The target is an ABM domain-containing protein from Phaeosphaeriaceae.

Target sequence: MAASATPQAAITTSVHVKVIVDPVNTAAFLAALKRAQTVVTALPESVSWELYHKPEAPGEFRYTENWNASLEWIMAAAAENEACQEYFATTEKMLIKPREMEVWTRMDGDGWVVLKE

Starting binder: SDLEELIRLMREFIRLFKKAIRIMEEMKRTGDSDRKEELFREFVEIWQEMMILAYMIRKAMRRIAEEAR

The two are predicted to dock like this:
Amino acid sequence: MAASATPQAAITTSVHVKVIVDPVNTAAFLAALKRAQTVVTALPESVSWELYHKPEAPGEFRYTENWNASLEWIMAAAAENEACQEYFATTEKMLIKPREMEVWTRMDGDGWVVLKE
Amino acid sequence: SDLEELIRLMREFIRLFKKAIRIMEEMKRTGDSDRKEELFREFVEIWQEMMILAYMIRKAMRRIAEEAR
């Protein structure tokens, strides 16, 4: 398991974050999130980034970040990035509940990855 | 003062950084998946607090630099 991973971490990591903001803060939240998204997706290690919402539940969002990097690298890169720091600092007071974060490793090989054009 | 605030923020950042290291070391040692999940949630909370502090530290440093002009 851990022994099969290399030190340079050819691991594809998926970070899934659920946030619920007071609906009155939606515009401010999305503006802050857009600034962070812009900086994150400019990194070569960022593979894709998507934002989802539920029309029936205003203020509830989920975003997914797919990375060609280890979790440790991702967290360190975010911690040193001012736009990421700003996002956390300014949106903290907008949340109704703590962020829910899940981290997954993509299963590579055996045809599990199918990318359509 | 802005300098006193900066020192206070940096001390808190260091305290959290040390705590984060201890949590990561415990996650490496434990074989209990429930314990690892609990530790990971705590680590993520600390990591988010550290990012907030880092932003506040940046802003304090900029104010000090501007005052020195």

Every structure here, and every gain, loss or tie, is a computational estimate rather than a measurement.

Q: In the starting binder, our first template, M51 rests against target A78, A79, C84 and F88. Binder R58 and R62 form salt bridges with target E82, and R58 also hydrogen-bonds to target Q85 and the E80 backbone. What does M51N/R58H/R62Y do?

A: The modelled interaction gets far weaker, leaving no reliable placement. Putting polar asparagine into a hydrophobic patch while removing two positive charges probably costs both packing and attraction.

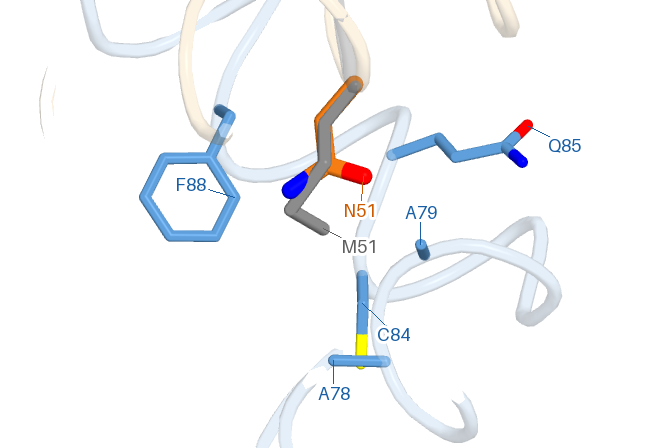
M51N, overlaid on the template's pose near target A78, C84 and F88, with the old side chain gray, the new orange and the target blue. Dashes in these pictures mark polar contacts in a single prediction; the text follows the consensus of the predictions, so the two can differ.

Q: Binder W47 touches target M75, A78 and F88 and hydrogen-bonds to the M75 backbone. Binder Y55 lies along target E82, Q85, E86 and A89, while R62 pairs with E82. How does W47I/Y55F/R62K fare?

A: It greatly underperforms in silico, and its position becomes uncertain. Two mutations are conservative, making the lost tryptophan ring a plausible, unproven cause.

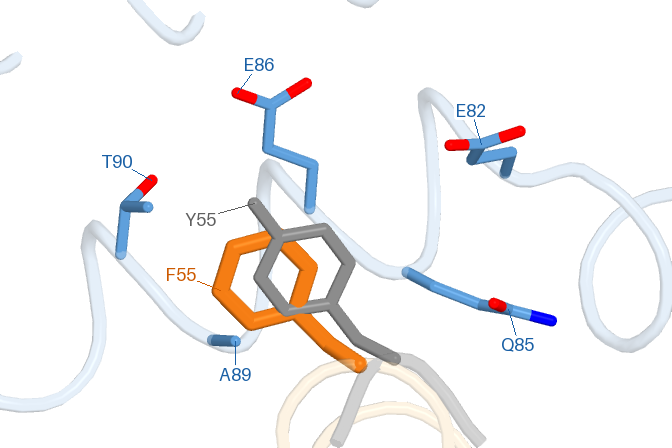
Y55F beside target E82, Q85, E86 and A89.

Q: Binder F43 and W47 both contact target M75. What about F43M/W47I?

A: The pair is predicted to be deleterious, with no dependable binding geometry. The target's methionine may favor broad aromatic neighbors.

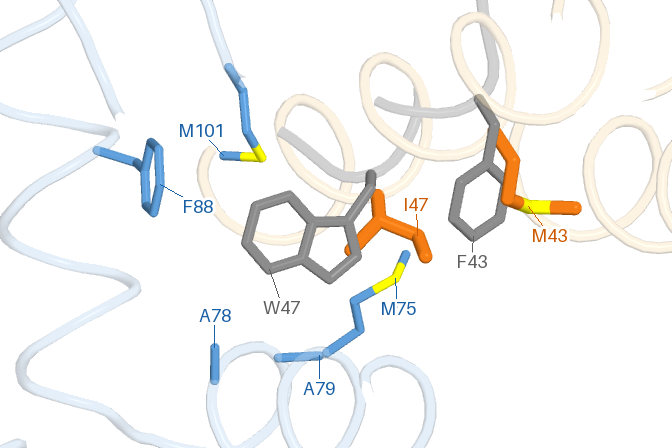
W47I/F43M near target M75, A78 and F88.

Q: Binder V44 meets M101 on a target strand, while M51 and Y55 cover the helical surface around target F88 and A89. What follows from V44F/M51H/Y55N?

A: The modelled interface deteriorates sharply, and contacts cannot be assigned. Crowding at 44, polarity at 51 and the missing ring at 55 could each contribute.

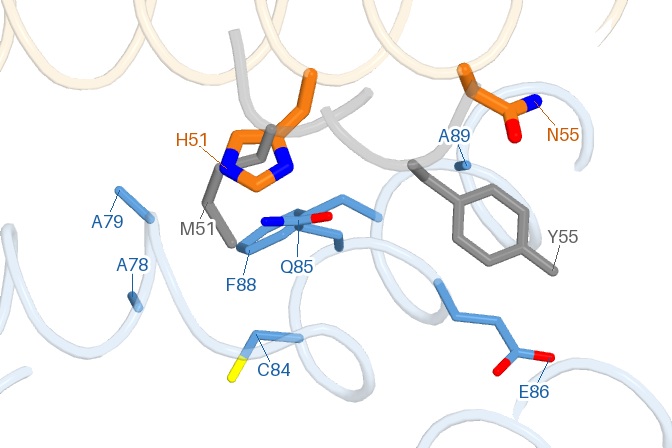
M51H/Y55N near target C84, Q85, F88 and A89.

Q: Binder Q48 leans on target F88, and Y55 on the same helix. What happens with Q48I/Y55G?

A: The variant is far inferior by the score and cannot be placed with confidence. Glycine removes a broad side chain and tends to loosen helices, a likely double cost.

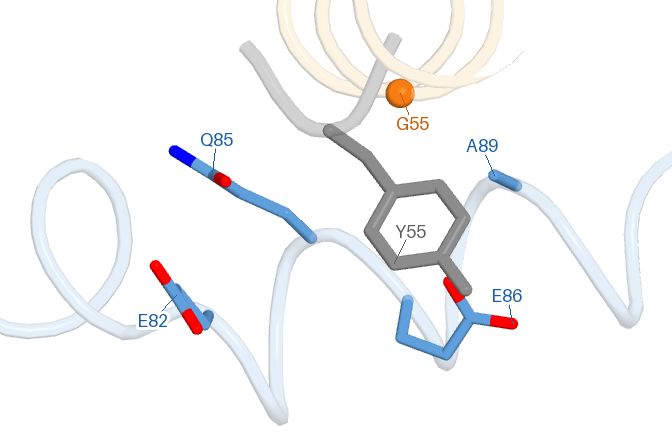
Y55G opposite target E82, Q85, E86 and A89.

Q: Binder F43 touches target M75, Q48 touches target F88, and I52 spans target F88, A89 and E92. Where does F43I/Q48E/I52M lead?

A: It underperforms in silico. E48 adds a salt bridge to target R99, M52 keeps isoleucine's partners, and W47 reaches target M101. However, I43 only grazes M75, and R58 loses its backbone hydrogen bond. These losses may outweigh the gains.

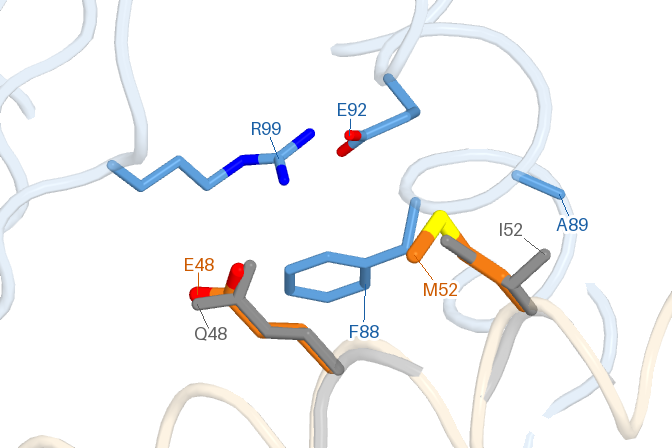
I52M/Q48E with target F88, A89, E92 and R99.

Q: Binder Q48 sits against target F88, A54 against target Q85, and R58 bonds with target E80, E82 and Q85. What should we expect from Q48K/A54G/R58Y?

A: A much weaker modelled interaction, without a trustworthy arrangement. Lysine may repel target R99, and tyrosine cannot replace arginine's salt bridge.

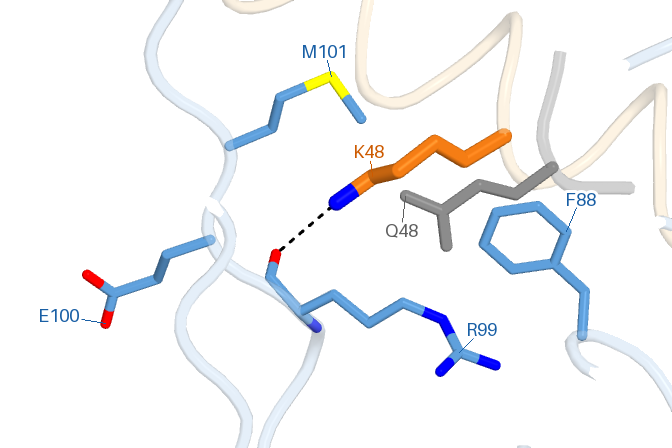
Q48K near target F88 and R99.

Q: Binder Q48 contacts target F88, while its neighbor E49 has no steady partner. How does Q48D/E49R compare?

A: The modelled interface improves, and this becomes the template. D48 keeps F88 and forms a salt bridge with target R99, while R49 finds no lasting contact. Binder F40 gains target M101 and binder E45 gains target P98, although W47 and R58 lose their hydrogen bonds to the target backbone. The new charge pair is a likely reason, but neither mutation is tested alone.

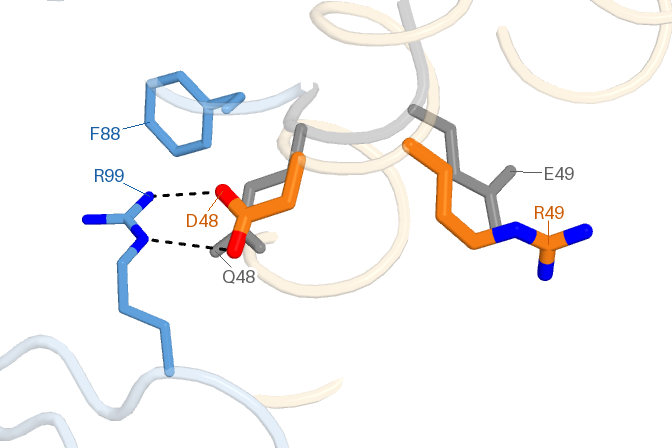
Q48D/E49R with target F88 and R99.

Q: Binder D48 pairs with target R99, R62 pairs with target E82, and Y55 lies across the target helix. What does D48A/Y55L/R62E do?

A: It is predicted to be strongly deleterious, and the placement is unreliable. Neither salt bridge can form, and E62 probably repels E82.

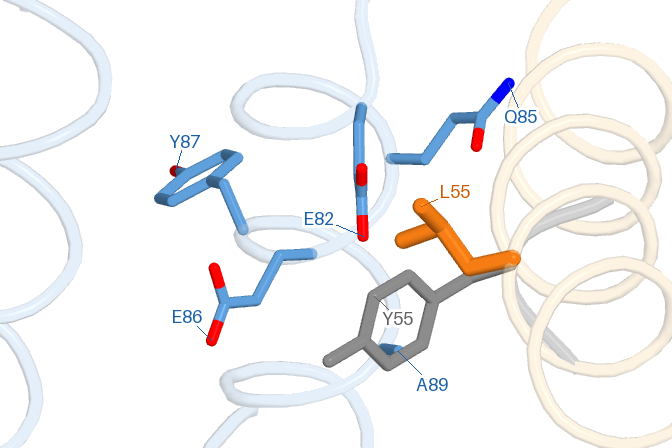
Y55L, overlaid on the template's pose near target E82, Q85, E86 and A89.

Q: Binder Y55 and R58 share target E82 and Q85. What is the effect of Y55F/R58Y?

A: The modelled interaction weakens greatly, with no clear docking position. Aromatic bulk apparently cannot substitute for the lost hydroxyl, the lost charge, or both.

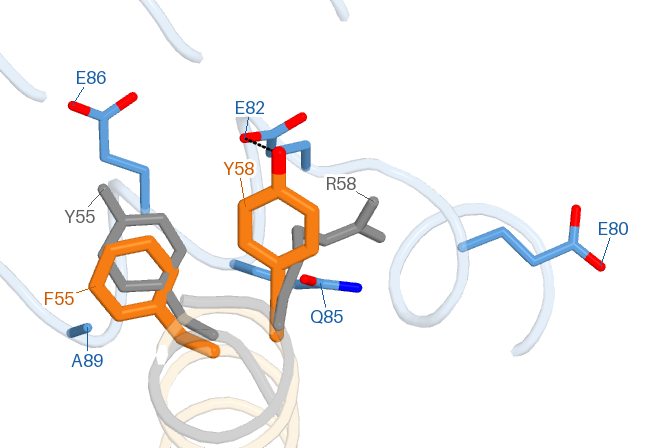
Y55F/R58Y beside target E82, Q85 and E86.

Q: I7 and I14, on the binder's first helix, make no steady target contact. I52, on the second, touches target F88, A89 and E92. What about I7R/I14D/I52A?

A: It is far superior by the score and becomes the template. A52 keeps F88 and A89 but releases E92, while R7 and D14 still lack steady partners. In this model, binder R49 pairs with E92, and Y55 hydrogen-bonds to target E86. Alanine may let the helices settle together, though the contacts cannot tell us which mutation earns the gain.

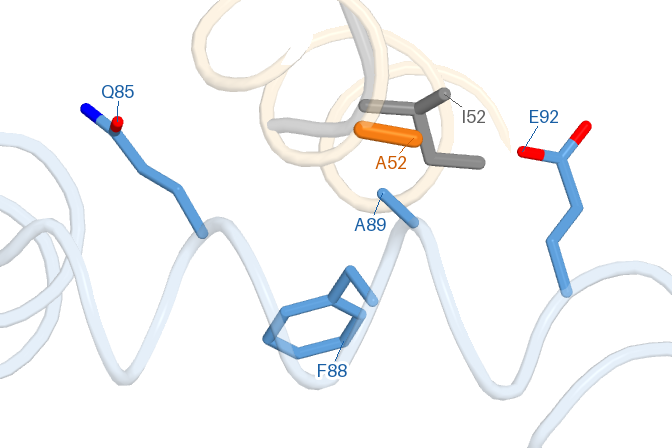
I52A facing target Q85, F88, A89 and E92.

Q: Binder F40 covers target M101 and V103, A52 meets target F88 and A89, and M56 brushes target E92. How does F40R/A52F/M56F fare?

A: The modelled interface deteriorates severely. R40 only skims target M101 and E102, F52 trades F88 for E92, F56 has no steady contact, and R49 loses its salt bridge. The binder shifts, bringing its first helix against target E72, A76 and A79. Lost hydrophobic packing and added bulk plausibly displace it.

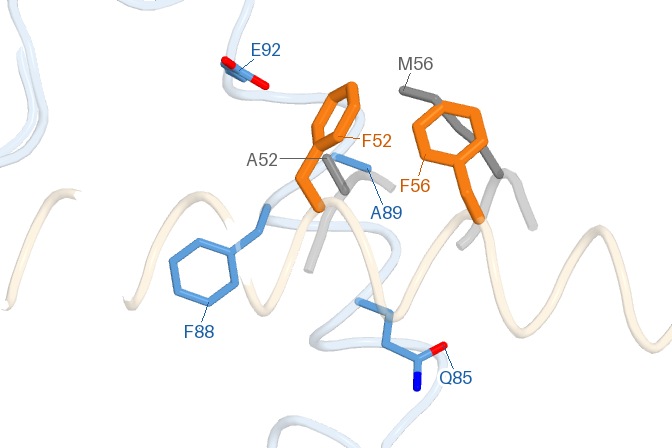
A52F/M56F near target F88, A89 and E92.

Q: Binder D48 and A52 both touch target F88, with D48 also bridging to target R99. What follows from D48Q/A52Y?

A: It underperforms heavily in silico. Q48 holds R99 by a hydrogen bond instead, Y52 touches only target A89, and R49 loses target E92. The ring may wedge the helices apart, compounding the lost charge.

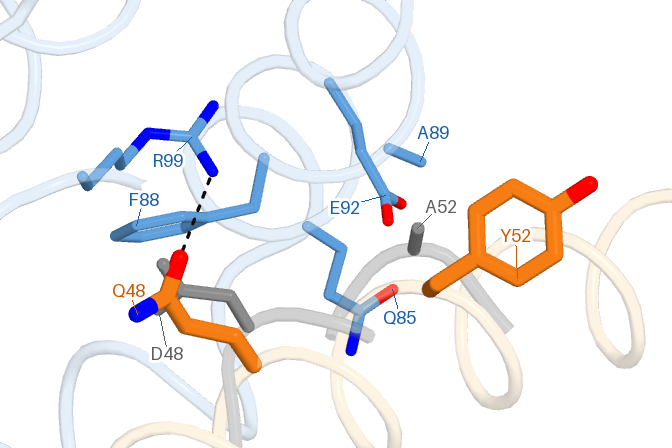
A52Y/D48Q with target F88, A89, E92 and R99.

Q: Binder Y55 lines the target helix and hydrogen-bonds to its E86, while M56 scarcely reaches target E92. What happens with Y55L/M56F?

A: The result is far inferior by the score, with no credible placement. Since position 56 is peripheral, losing tyrosine's ring and hydroxyl seems the likelier cause.

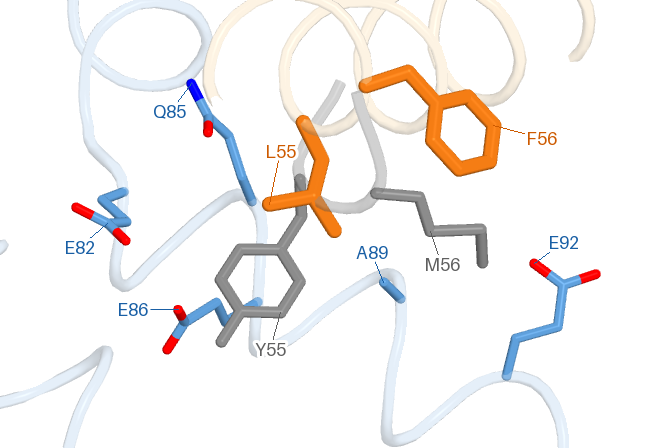
Y55L/M56F near target Q85, E86, A89 and E92.

Q: Binder F43 contacts target M75, E45 contacts target P98, and D48 contacts target F88 and R99. Where does F43W/E45R/D48E lead?

A: It is predicted to be about neutral, so the template stays. All three positions keep their partners, including the salt bridge. Binder F40 gains target L71, while M51 loses target A78 and C84 and A52 loses F88. Retaining an aromatic at 43 and an acid at 48 may explain the tolerance.

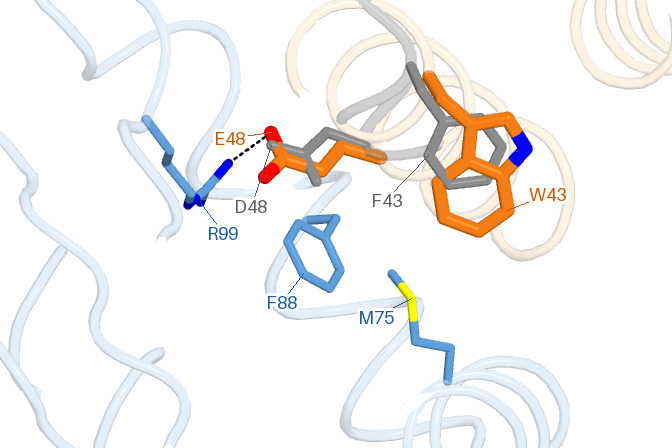
D48E/F43W with target M75, F88 and R99.

Q: Binder A52 sits against target F88 and A89, and R58 bonds with target E82 and Q85. What does A52V/R58K do?

A: The modelled interaction gets weaker. V52 adds contact with target E92, while K58 touches both of arginine's partners without the salt bridge or hydrogen bond. Lysine probably lacks the necessary reach and geometry, though valine's bulk may also matter.

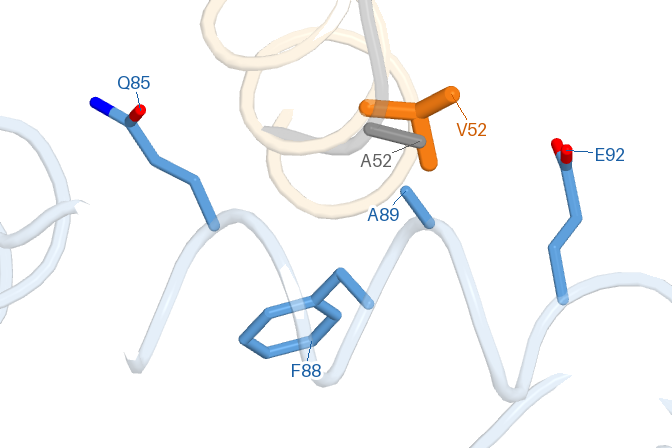
A52V facing target Q85, F88, A89 and E92.

The best design carries I7R/I14D/Q48D/E49R/I52A and far outperforms the starting binder in silico.

Final binder: SDLEELRRLMREFDRLFKKAIRIMEEMKRTGDSDRKEELFREFVEIWDRMMALAYMIRKAMRRIAEEAR

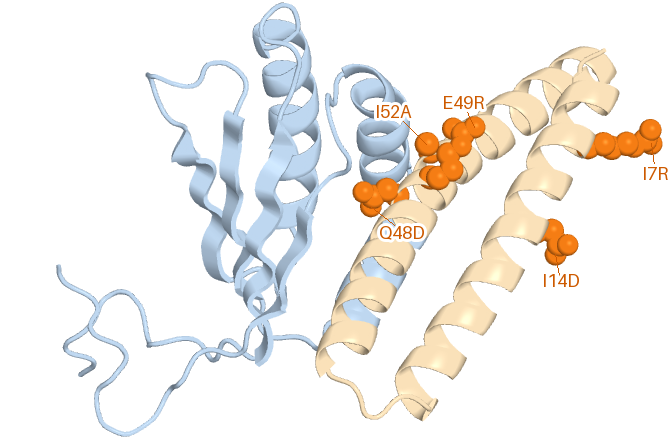
The final complex, with the target pale blue, the binder pale orange and the mutated side chains as orange spheres.

The predictions favor an interface carried by the binder's second helix, although every trial combines mutations, so individual preferences remain inferences. Its hydrophobic face sets F40 and V44 against the target strand at M101, aromatics at 43 and 47 against target M75, and M51 among target A78, C84 and F88. Small alanine suits position 52, and tyrosine at 55 supplies both a ring and a hydrogen bond to target E86.

Around that face, the models favor complementary charges: an acid at 48 for target R99, arginine at 49 for target E92, and arginines at 58 and 62 for target E82. They argue against bulky rings at 52, polar replacements at 40 or 51, giving up W47 or Y55, and removing or reversing those charges.